The target was an antitoxin from Enterobacterales, possibly a single domain of it.

Target sequence: MSKSYIVILQYLWCNETGGGIEYTSDCIKFDKRDMAIKHGFKLRESDDFNIGVIDGGKLISFDWMDKPVGESEDTLAQIAELIGLEDAAELREGAK

Starting binder, a 93-residue minibinder: GDYTEEEIEQIAQDFVDEVMNSPDFEYLPGGRLTAMIWVDKDDNIIYEAVKTRTNRVYYRDEDGNILSIPGGSFVFHNDNIKRAYKLTFEVEQ

Backbone model:
């Protein structure tokens, strides 16, 4: 099975209870990494983005461009849940 | 008393410099670094962290060492926080 790629936007929170990073995604899947990267540059605002690598419907990697950030399996599963990966739409225009 | 904007900015810049000079720091294209500082109710700085564009977080441990973790693993909670500050630095190479 081939891999697909999604844009995962970062949101850094920092307040009187602490800090952390939250994640969102439009869950648009791309067949090619470089197309997901171009999409990420269109979407990013004050924070940046990562590339989620999807294989078999599962988020298996969390990359900066083409380099993994090193997230654990448990963390990848948590991110997938937060972004709603199982409900993601199929490919749309530009995914190739 | 409260820290002034200039004091917080200098503290954040100093920590960013420390992180960038640490032996495990990786250079990042487009050099955006976001510093976070937490101050407790006695006006002590209780935690400092820097997030990179690659979504890694560098922080100072209890022994003063600079360590890093992936951003998805980063969470900090403390019941005694008075204020939190977030400052973004653009660092060019």
């Amino acid at each position: 099975m081939s891999k697909s790629y999604i844009v995962i936007l970062q949101y850094l929170w920092c307040n009187e209870t602490g800090g952390g990073i939250e994640y969102t995604s439009d869950c648009i899947k791309f067949d090619k990494r470089d197309m997901a990267i171009k999409h990420g540059f269109k979407l990013r605002e004050s924070d940046d983005f990562n590339i989620g690598v999807i294989d078999g419907g599962k988020l298996i990697s969390f990359d900066w461009m083409d380099k993994p950030v090193g997230e654990s399996e448990d963390t990848l599963a948590q991110i997938a849940e937060l972004i709603g990966l199982e409900d993601a739409a199929e490919l749309r225009e530009g995914a190739k | 008393g409260d820290y002034t904007e200039e004091e917080i900015e200098q503290i954040a810049q100093d920590f960013v410099d420390e992180v960038m000079n640490s032996p495990d720091f990786e250079y990042l294209p487009g050099g955006r670094l976001t510093a976070m500082i937490w101050v407790d109710k006695d006006d002590n700085i209780i935690y400092e962290a820097v997030k990179t564009r690659t979504n890694r977080v560098y922080y100072r441990d209890e022994d003063g060492n600079i360590l890093s973790i992936p951003g998805g693993s980063f969470v900090f909670h403390n019941d005694n926080i008075k204020r939190a500050y977030k400052l973004t630095f653009e660092v060019e190479q």

All structures, and every call on whether binding rose, fell or held, were computed rather than measured.

## Round 1: W38, K51 and A84

The binder received W38→F, K51→T and A84→P, all in strands. W38 had rested on target C14, G18 and G19 and hydrogen-bonded to the backbone of N15 and G18. K51 had bonded to target Q10 and lain against L12 and I21, while A84 had touched target C14 and N15.

The predicted outcome for target engagement was a large loss. No reliable binding mode emerged, so new contacts could not be read. Phenylalanine lacks tryptophan's hydrogen-bond donor, threonine is short and proline disrupts strands, so any of them could have contributed.

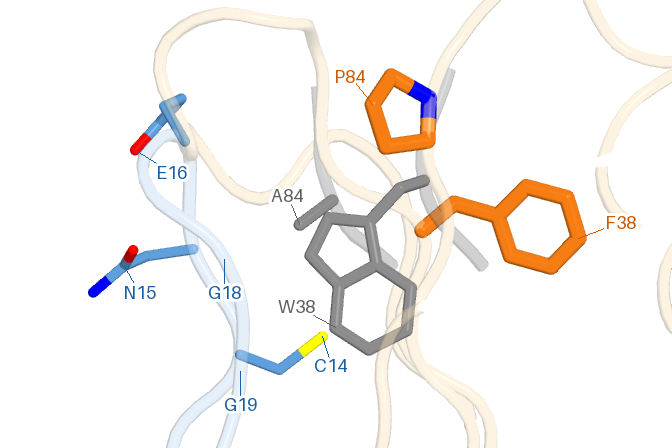
W38→F and A84→P, overlaid on the earlier pose near target C14, N15, G18 and G19, with old side chains gray, new ones orange and target residues blue. Throughout, dashed lines are the polar contacts of just the one model drawn; only those that persist from model to model count as bonds in the text.

## Round 2: M36 and A84

M36→Y and A84→S changed strand residues that had packed against target L12 and C14, and C14 and N15, respectively.

Predicted affinity decreased relative to the current lead, still the starting design. Y36 traded target C14 for I21, and S84 kept only C14. The binder shifted and its W38 lost both hydrogen bonds, perhaps because the bulkier ring displaced it.

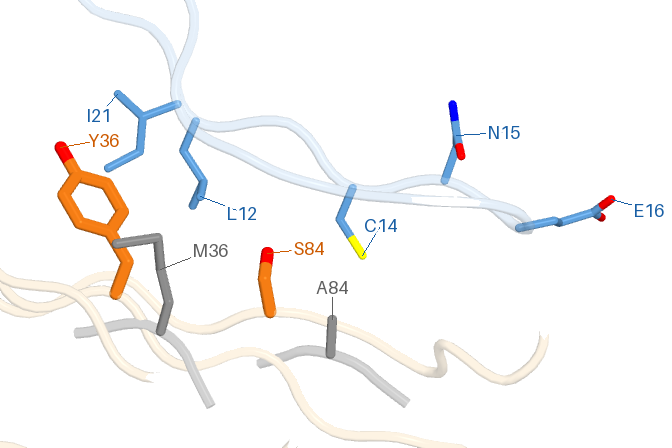
M36→Y and A84→S beside target L12, C14, N15 and I21.

## Round 3: R32, R53 and P70

This round combined R32→Y, R53→A and P70→A. Strand residue R32 had bonded to the backbone of target S46. Loop residue R53 had paired with target D48 and touched W64, but sat near the positive R44. P70, in a strand, had met target G70 and E71.

With these introduced, the modelled interaction stayed about the same, and they were not kept. Y32 spread across target R44 and S46 to D48, A53 made backbone bonds to target Q10 and N50, and A70 hardly made contact. New contacts and relief from repulsion may have offset the lost salt bridge and proline packing.

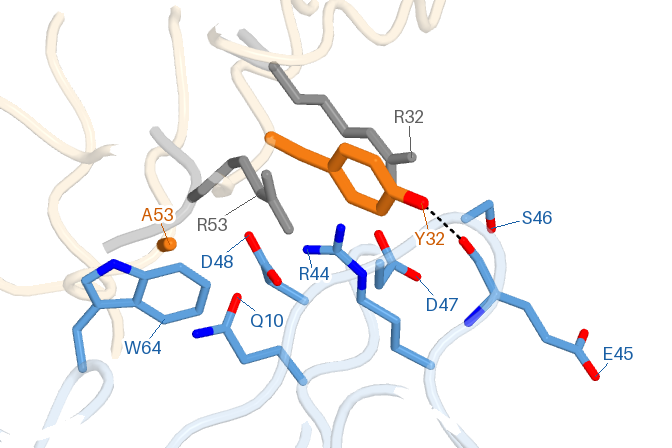
R53→A and R32→Y with target Q10, R44 to D48 and W64.

## Round 4: F76, I81 and K86

Next came F76→R, I81→A and K86→I. Strand residue F76 had covered target G18 and paired backbones with G19, and loop residue I81 had lain on target E16 and T17. K86, in a strand, had touched target L12 and C14 and bonded to L12's backbone.

The calculation suggested poorer binding. R76 retained only the backbone pairing, A81 scarcely reached target E16, and I86 kept only its L12 packing. Thinner coverage of this target hairpin was the likely cost.

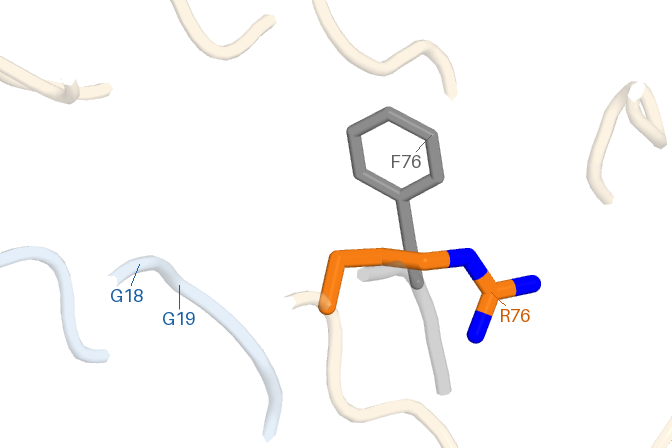
F76→R next to target G18 and G19.

## Round 5: G72 and I81

Both G72→Y and I81→K were in loops. G72 had bonded through its backbone to target Y23 and E71, and I81 had packed on target E16 and T17.

This variant was a weaker predicted binder than the current lead. Y72 reached target Y23, T75 and Q78 but lost the backbone bonds. K81 kept its packing and bonded to target T17, while binder N78 lost its own bond there. Both loops may have been pushed out of position.

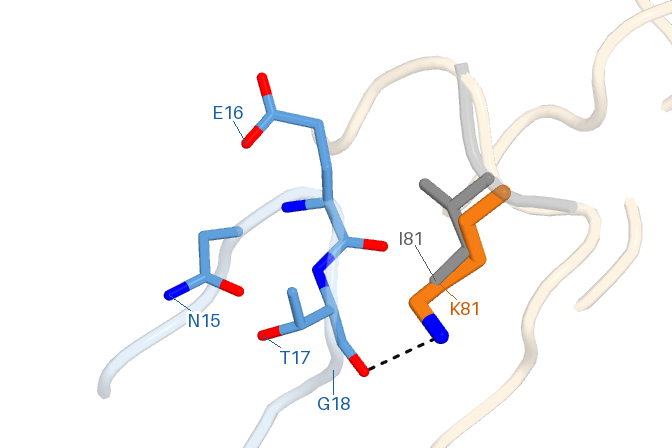
I81→K near target N15 to G18, with the old binder overlaid on the new pose.

## Round 6: R32, K51 and R53

The mutations were R32→Y, K51→Y and R53→T. R32 had bonded to target S46, K51 had met target Q10, L12 and I21, and R53 had sat by target R44, D48 and W64.

The predicted effect on engagement was an improvement, and this became the current lead. Y32 again covered the target's R44 to D48 loop. Y51 preserved the Q10 bond while packing on target Q10, L12 and I21, and T53 stayed on target W64. Tyrosine plausibly suited position 51 by offering a polar tip and a broad nonpolar face, though no variant isolated its contribution.

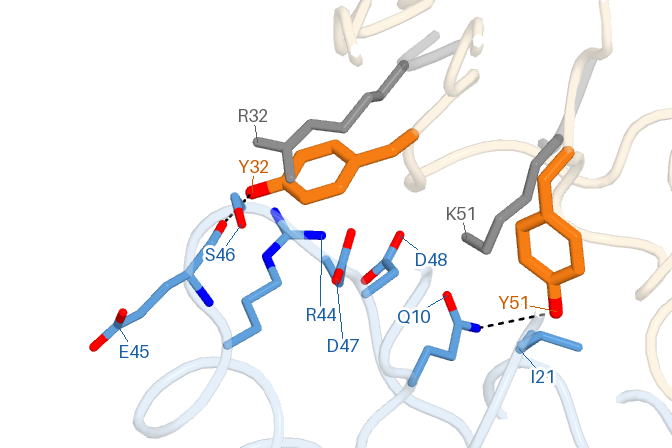
R32→Y and K51→Y with target Q10, I21 and R44 to D48.

## Round 7: W38, Y51 and N55

W38→D, Y51→F and N55→I altered three strands. W38 had held the target hairpin at C14 to G19, and Y51 had bonded to target Q10. N55 had bonded to target Y23 and E71 and touched F62 and V69.

Predicted affinity fell far below the current lead's. D38 made no lasting contact, and F51 kept target L12 and I21 but lost Q10. I55 packed on target Y23, F62, T75 and I79 without hydrogen bonds. That extra packing apparently could not replace the indole and the polar contacts.

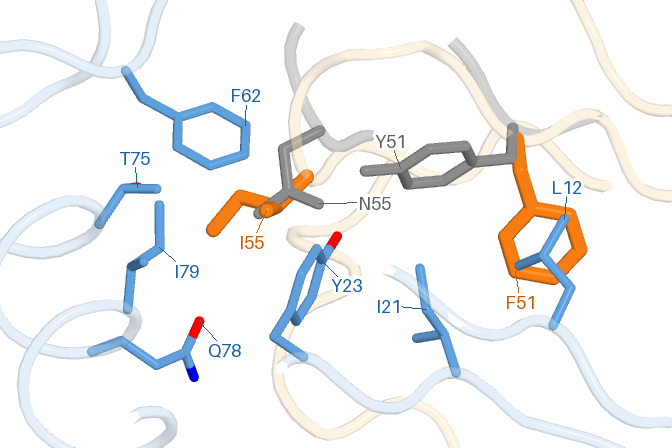
N55→I and Y51→F near target L12, I21, Y23, F62 and I79, with the old binder overlaid on the new pose.

## Round 8: G30 and R83

G30→Y and R83→K changed strand residues at the rim. G30 had only grazed target F41, R44 and W64, and R83 had grazed target E16.

Once they were in, the modelled interaction weakened. Y30 packed on target W64 and K83 had no stable partner. Binder P29 lost its bond to W64 and binder Y32 loosened, so the ring may have crowded this edge.

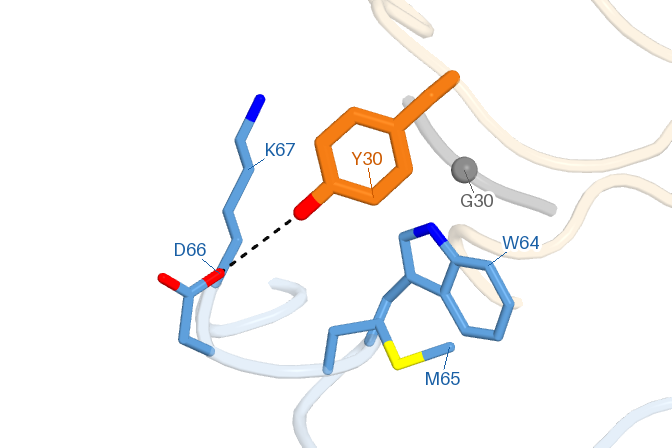
G30→Y by target W64 to K67, with the old binder overlaid on the new pose.

## Round 9: Y51 and I81

Y51→R was paired with I81→L. Y51 had bonded to target Q10 and covered L12 and I21, and I81 had rested on target E16 and T17.

The computation pointed to much poorer binding. R51 kept the Q10 bond but packed only on L12, while L81 matched isoleucine's contacts. Suspicion therefore fell on the missing ring, although leucine's different shape could also have mattered.

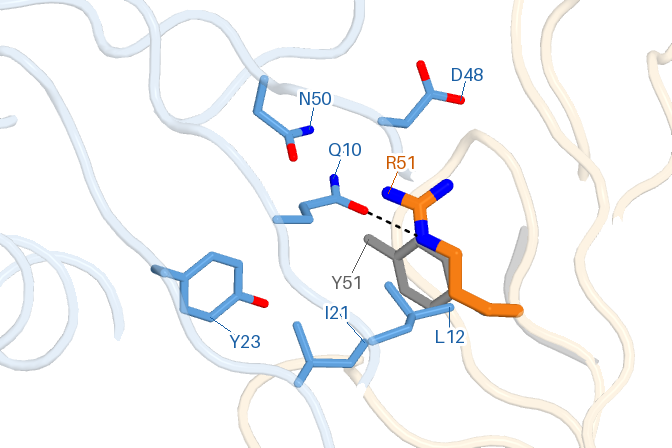
Y51→R among target Q10, L12, I21, Y23, D48 and N50.

## Round 10: N78, A84 and T88

This round tried N78→G, A84→L and T88→D. Loop residue N78 had paired backbones with target T17. In the last strand, A84 had touched target C14 and N15, and T88 had bonded to the backbone of target S46.

The variant was predicted to be a far weaker binder than the current lead. G78 kept its pairing, L84 moved onto target L12 and C14, D88 lost contact, and the pose shifted. Leucine may have been too large, and aspartate may have been repelled by the acidic loop around target D47.

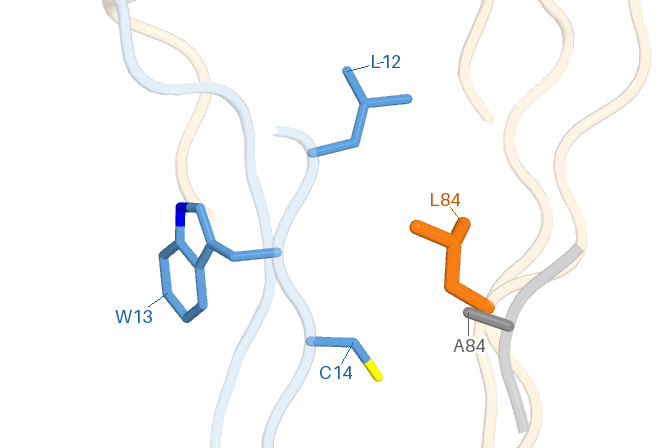
A84→L against target L12, W13 and C14, with the old binder overlaid on the new pose.

## Round 11: G31 and T52

G31→S and T52→S were both in strands. G31 had brushed target R44, D48 and W64, and T52 had had no consistent partner.

The predicted outcome for engagement was a gain, making this the current lead. S31 packed on target W64, while S52 still made no regular contact. Binder L28 gained target K67, Y51 bonded to target Y23, and F74 reached target I21, although binder Y32 loosened. A subtle reseating may have helped, but the contacts did not show which serine was responsible.

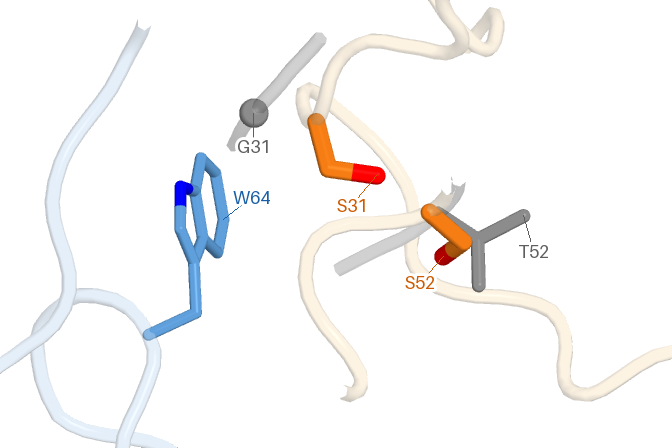
G31→S and T52→S with target W64, the old binder overlaid on the new pose.

## Round 12: S73, V75 and K82

The mutations were S73→N, V75→I and K82→L. Loop residue S73 had bonded to target Q78. Strand residues V75 and K82 had skimmed target W13, G19 and G20, and target E16, respectively.

Modelled affinity dropped relative to the current lead. N73 kept the bond, I75 packed on target W13, and L82 remained marginal. These contacts did not explain the decline.

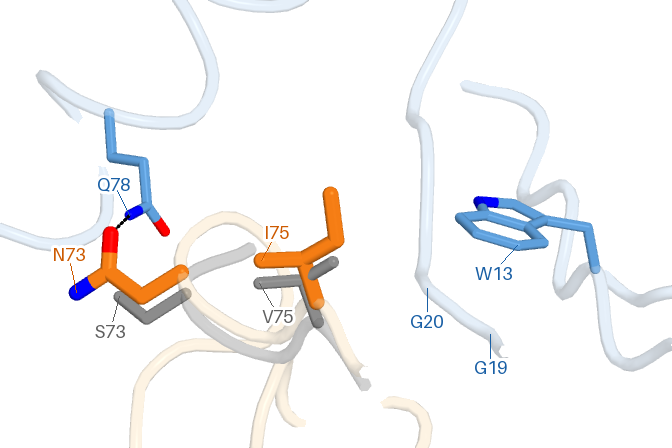
V75→I and S73→N with target W13, G19, G20 and Q78.

## Round 13: L28, Y51 and Y85

L28→M, Y51→W and Y85→E went in together. Loop residue L28 had packed on target W64, K67 and V69. Y51 had bonded to target Q10 and Y23 besides covering L12 and I21, and strand residue Y85 had grazed target C14.

With these in place, the predicted interaction weakened sharply. M28 lost V69, W51 kept most of the packing but neither hydrogen bond, and E85 stayed peripheral. An aromatic ring alone seemed insufficient at 51, though the other mutations could share the blame.

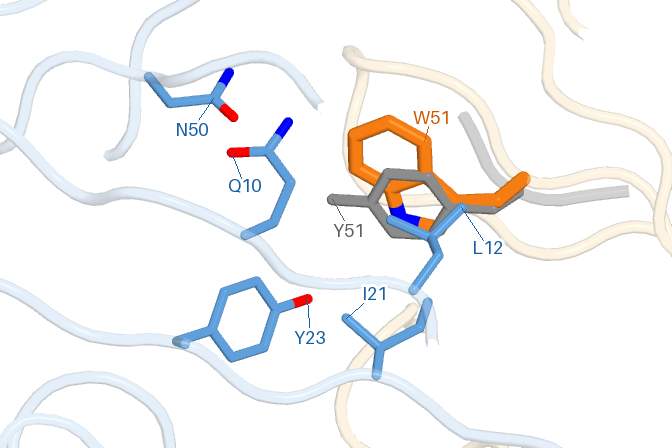
Y51→W among target Q10, L12, I21, Y23 and N50.

## Round 14: F76, I81 and K86

Here the mutations were F76→Y, I81→Y and K86→T. F76 had met target G18 and G19, and I81 target E16 and T17. K86 had bonded to target L12, packed on L12 and C14, and formed a salt bridge with D47.

The modelling indicated much poorer binding. Y76 bonded to target N15 but lost the G19 pairing, Y81 slid to target N15 and E16, and T86 nearly lost contact. Binder W38 also lost its bond to target G18. Crowding at the hairpin and loss of lysine's reach were both plausible causes.

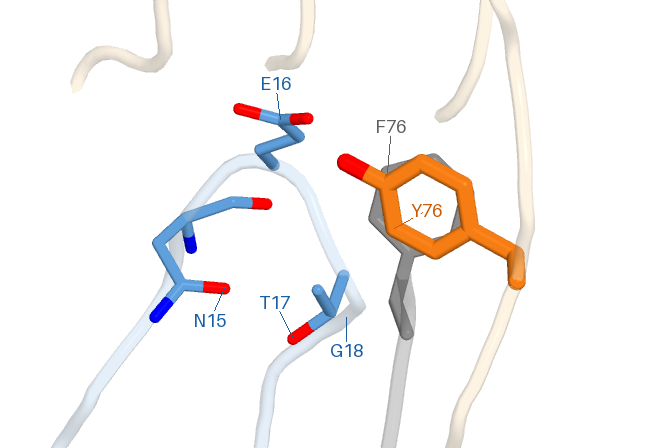
F76→Y near target N15 to G18, with the old binder overlaid on the new pose.

## Round 15: Y32 and V75

Y32→R restored the starting residue, alongside V75→F. Y32 had by now only brushed target R44 and D48, and V75 had skimmed target W13, G19 and G20.

This was a weaker predicted binder than the current lead. R32 bonded to target E45, S46 and D48 but brought positive charge near R44, and F75 packed on target W13. Repulsion, or binder Y51's lost bond to target Y23, may have outweighed the additions.

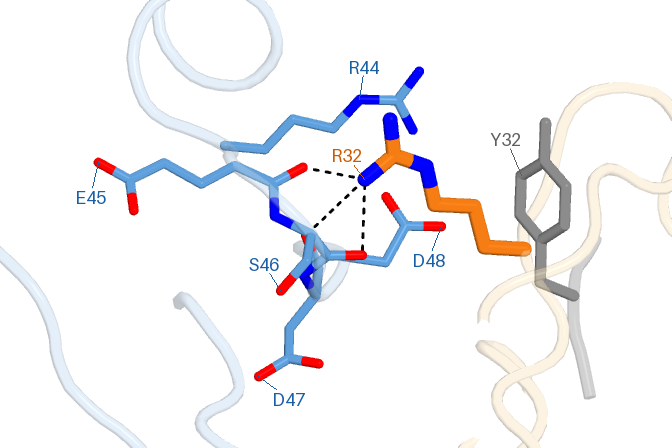
Y32→R beside target R44 to D48.

## Round 16: L28, N55 and G71

This round combined L28→Q, N55→S and G71→E. L28 had covered target W64, K67 and V69. N55 had bonded to target Y23 and packed on Y23 and F62, and loop residue G71 had grazed target I21.

The computed result for engagement was a large loss. Q28 lost V69, and S55 touched only target V69. The new binder glutamate lay on target I21 and F62, close to the target's own E71. Placing an acid beside nonpolar residues and another acid probably hurt, as did losing the Y23 bond.

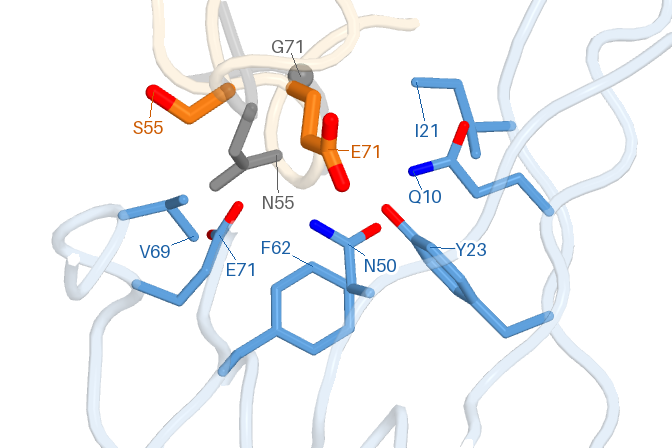
N55→S and G71→E near target I21, Y23, F62, V69 and E71, with the old binder overlaid on the new pose.

## Round 17: Y32 and N55

Y32→W came with N55→R. Y32 had lightly touched target R44 and D48, and N55 had engaged target Y23 and F62.

Predicted affinity decreased steeply from the current lead's. W32 packed on target R44, D47 and D48. R55 kept its predecessor's contacts and added target I79 and a salt bridge to E71, while binder T54 lost target V69. The richer contacts did not account for the result, though burying arginine's charge may have been costly.

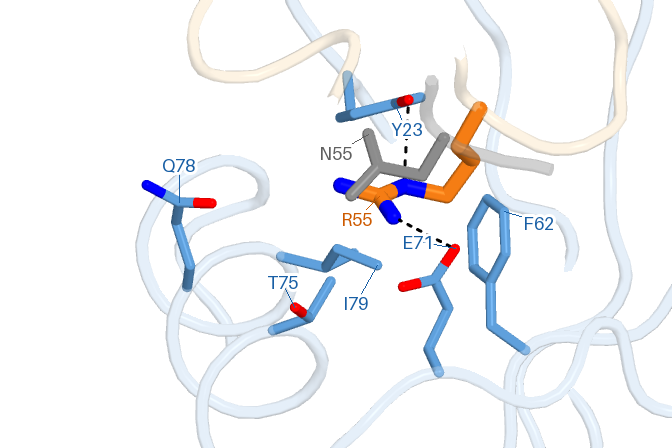
N55→R among target Y23, F62, E71, T75, Q78 and I79.

## Round 18: G72 and K86

G72→Y was paired with K86→R. G72 had just brushed target I21, Y23, Q78 and L82. K86 had packed on target L12 and C14, bonded to L12 and paired with D47.

Once these were introduced, the modelled interaction weakened. Y72 again reached target Y23, T75 and Q78. R86 preserved both polar interactions but lost the packing. That loss, or reduced loop flexibility without glycine, could have been the reason.

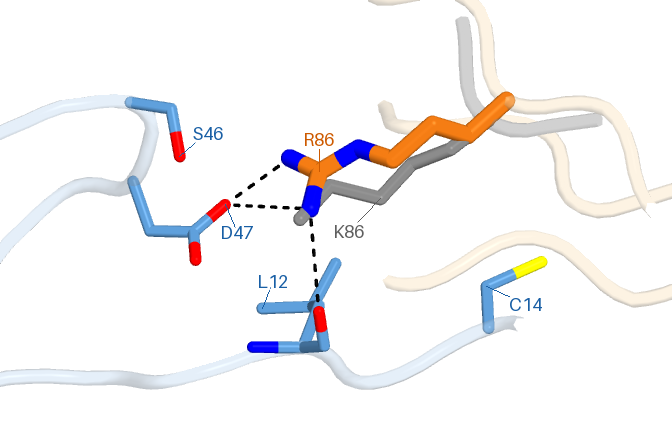
K86→R with target L12, C14, S46 and D47.

## The final design

The best design came from round 11 and carried G31→S, R32→Y, K51→Y, T52→S and R53→T. Its predicted binding was far better than the starting design's, with a confidently modelled interface.

Final sequence: GDYTEEEIEQIAQDFVDEVMNSPDFEYLPGSYLTAMIWVDKDDNIIYEAVYSTTNRVYYRDEDGNILSIPGGSFVFHNDNIKRAYKLTFEVEQ

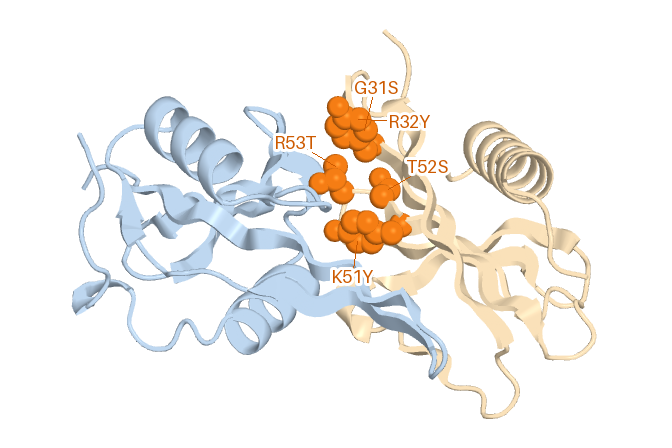
The final complex, with the target pale blue, the binder pale orange and the mutated side chains as orange spheres.

## What the predictions favor

Since mutations always came in groups, these preferences were inferences. At the target's C14 to G20 hairpin, the predictions favored binder W38 for its flat face and hydrogen bonding, nonpolar M36, F76 and I81, and a small alanine at 84. Binder F76 and N78 also supplied backbone pairing, and K86 combined packing with a salt bridge to target D47.

Over target Q10, L12, I21 and Y23, they favored tyrosine at binder position 51, offering both ring and hydroxyl, with a compact, neutral asparagine at 55 bonding to Y23. Around target W64, they favored leucine at 28 and small polar residues at 31 and 53.

The choices to avoid were positive charge near target R44, acids near target D47 or E71, bulky replacements for binder G30, G72 or A84, and trading hydrogen bonds for packing alone. Extra contacts by themselves often failed to improve predicted binding.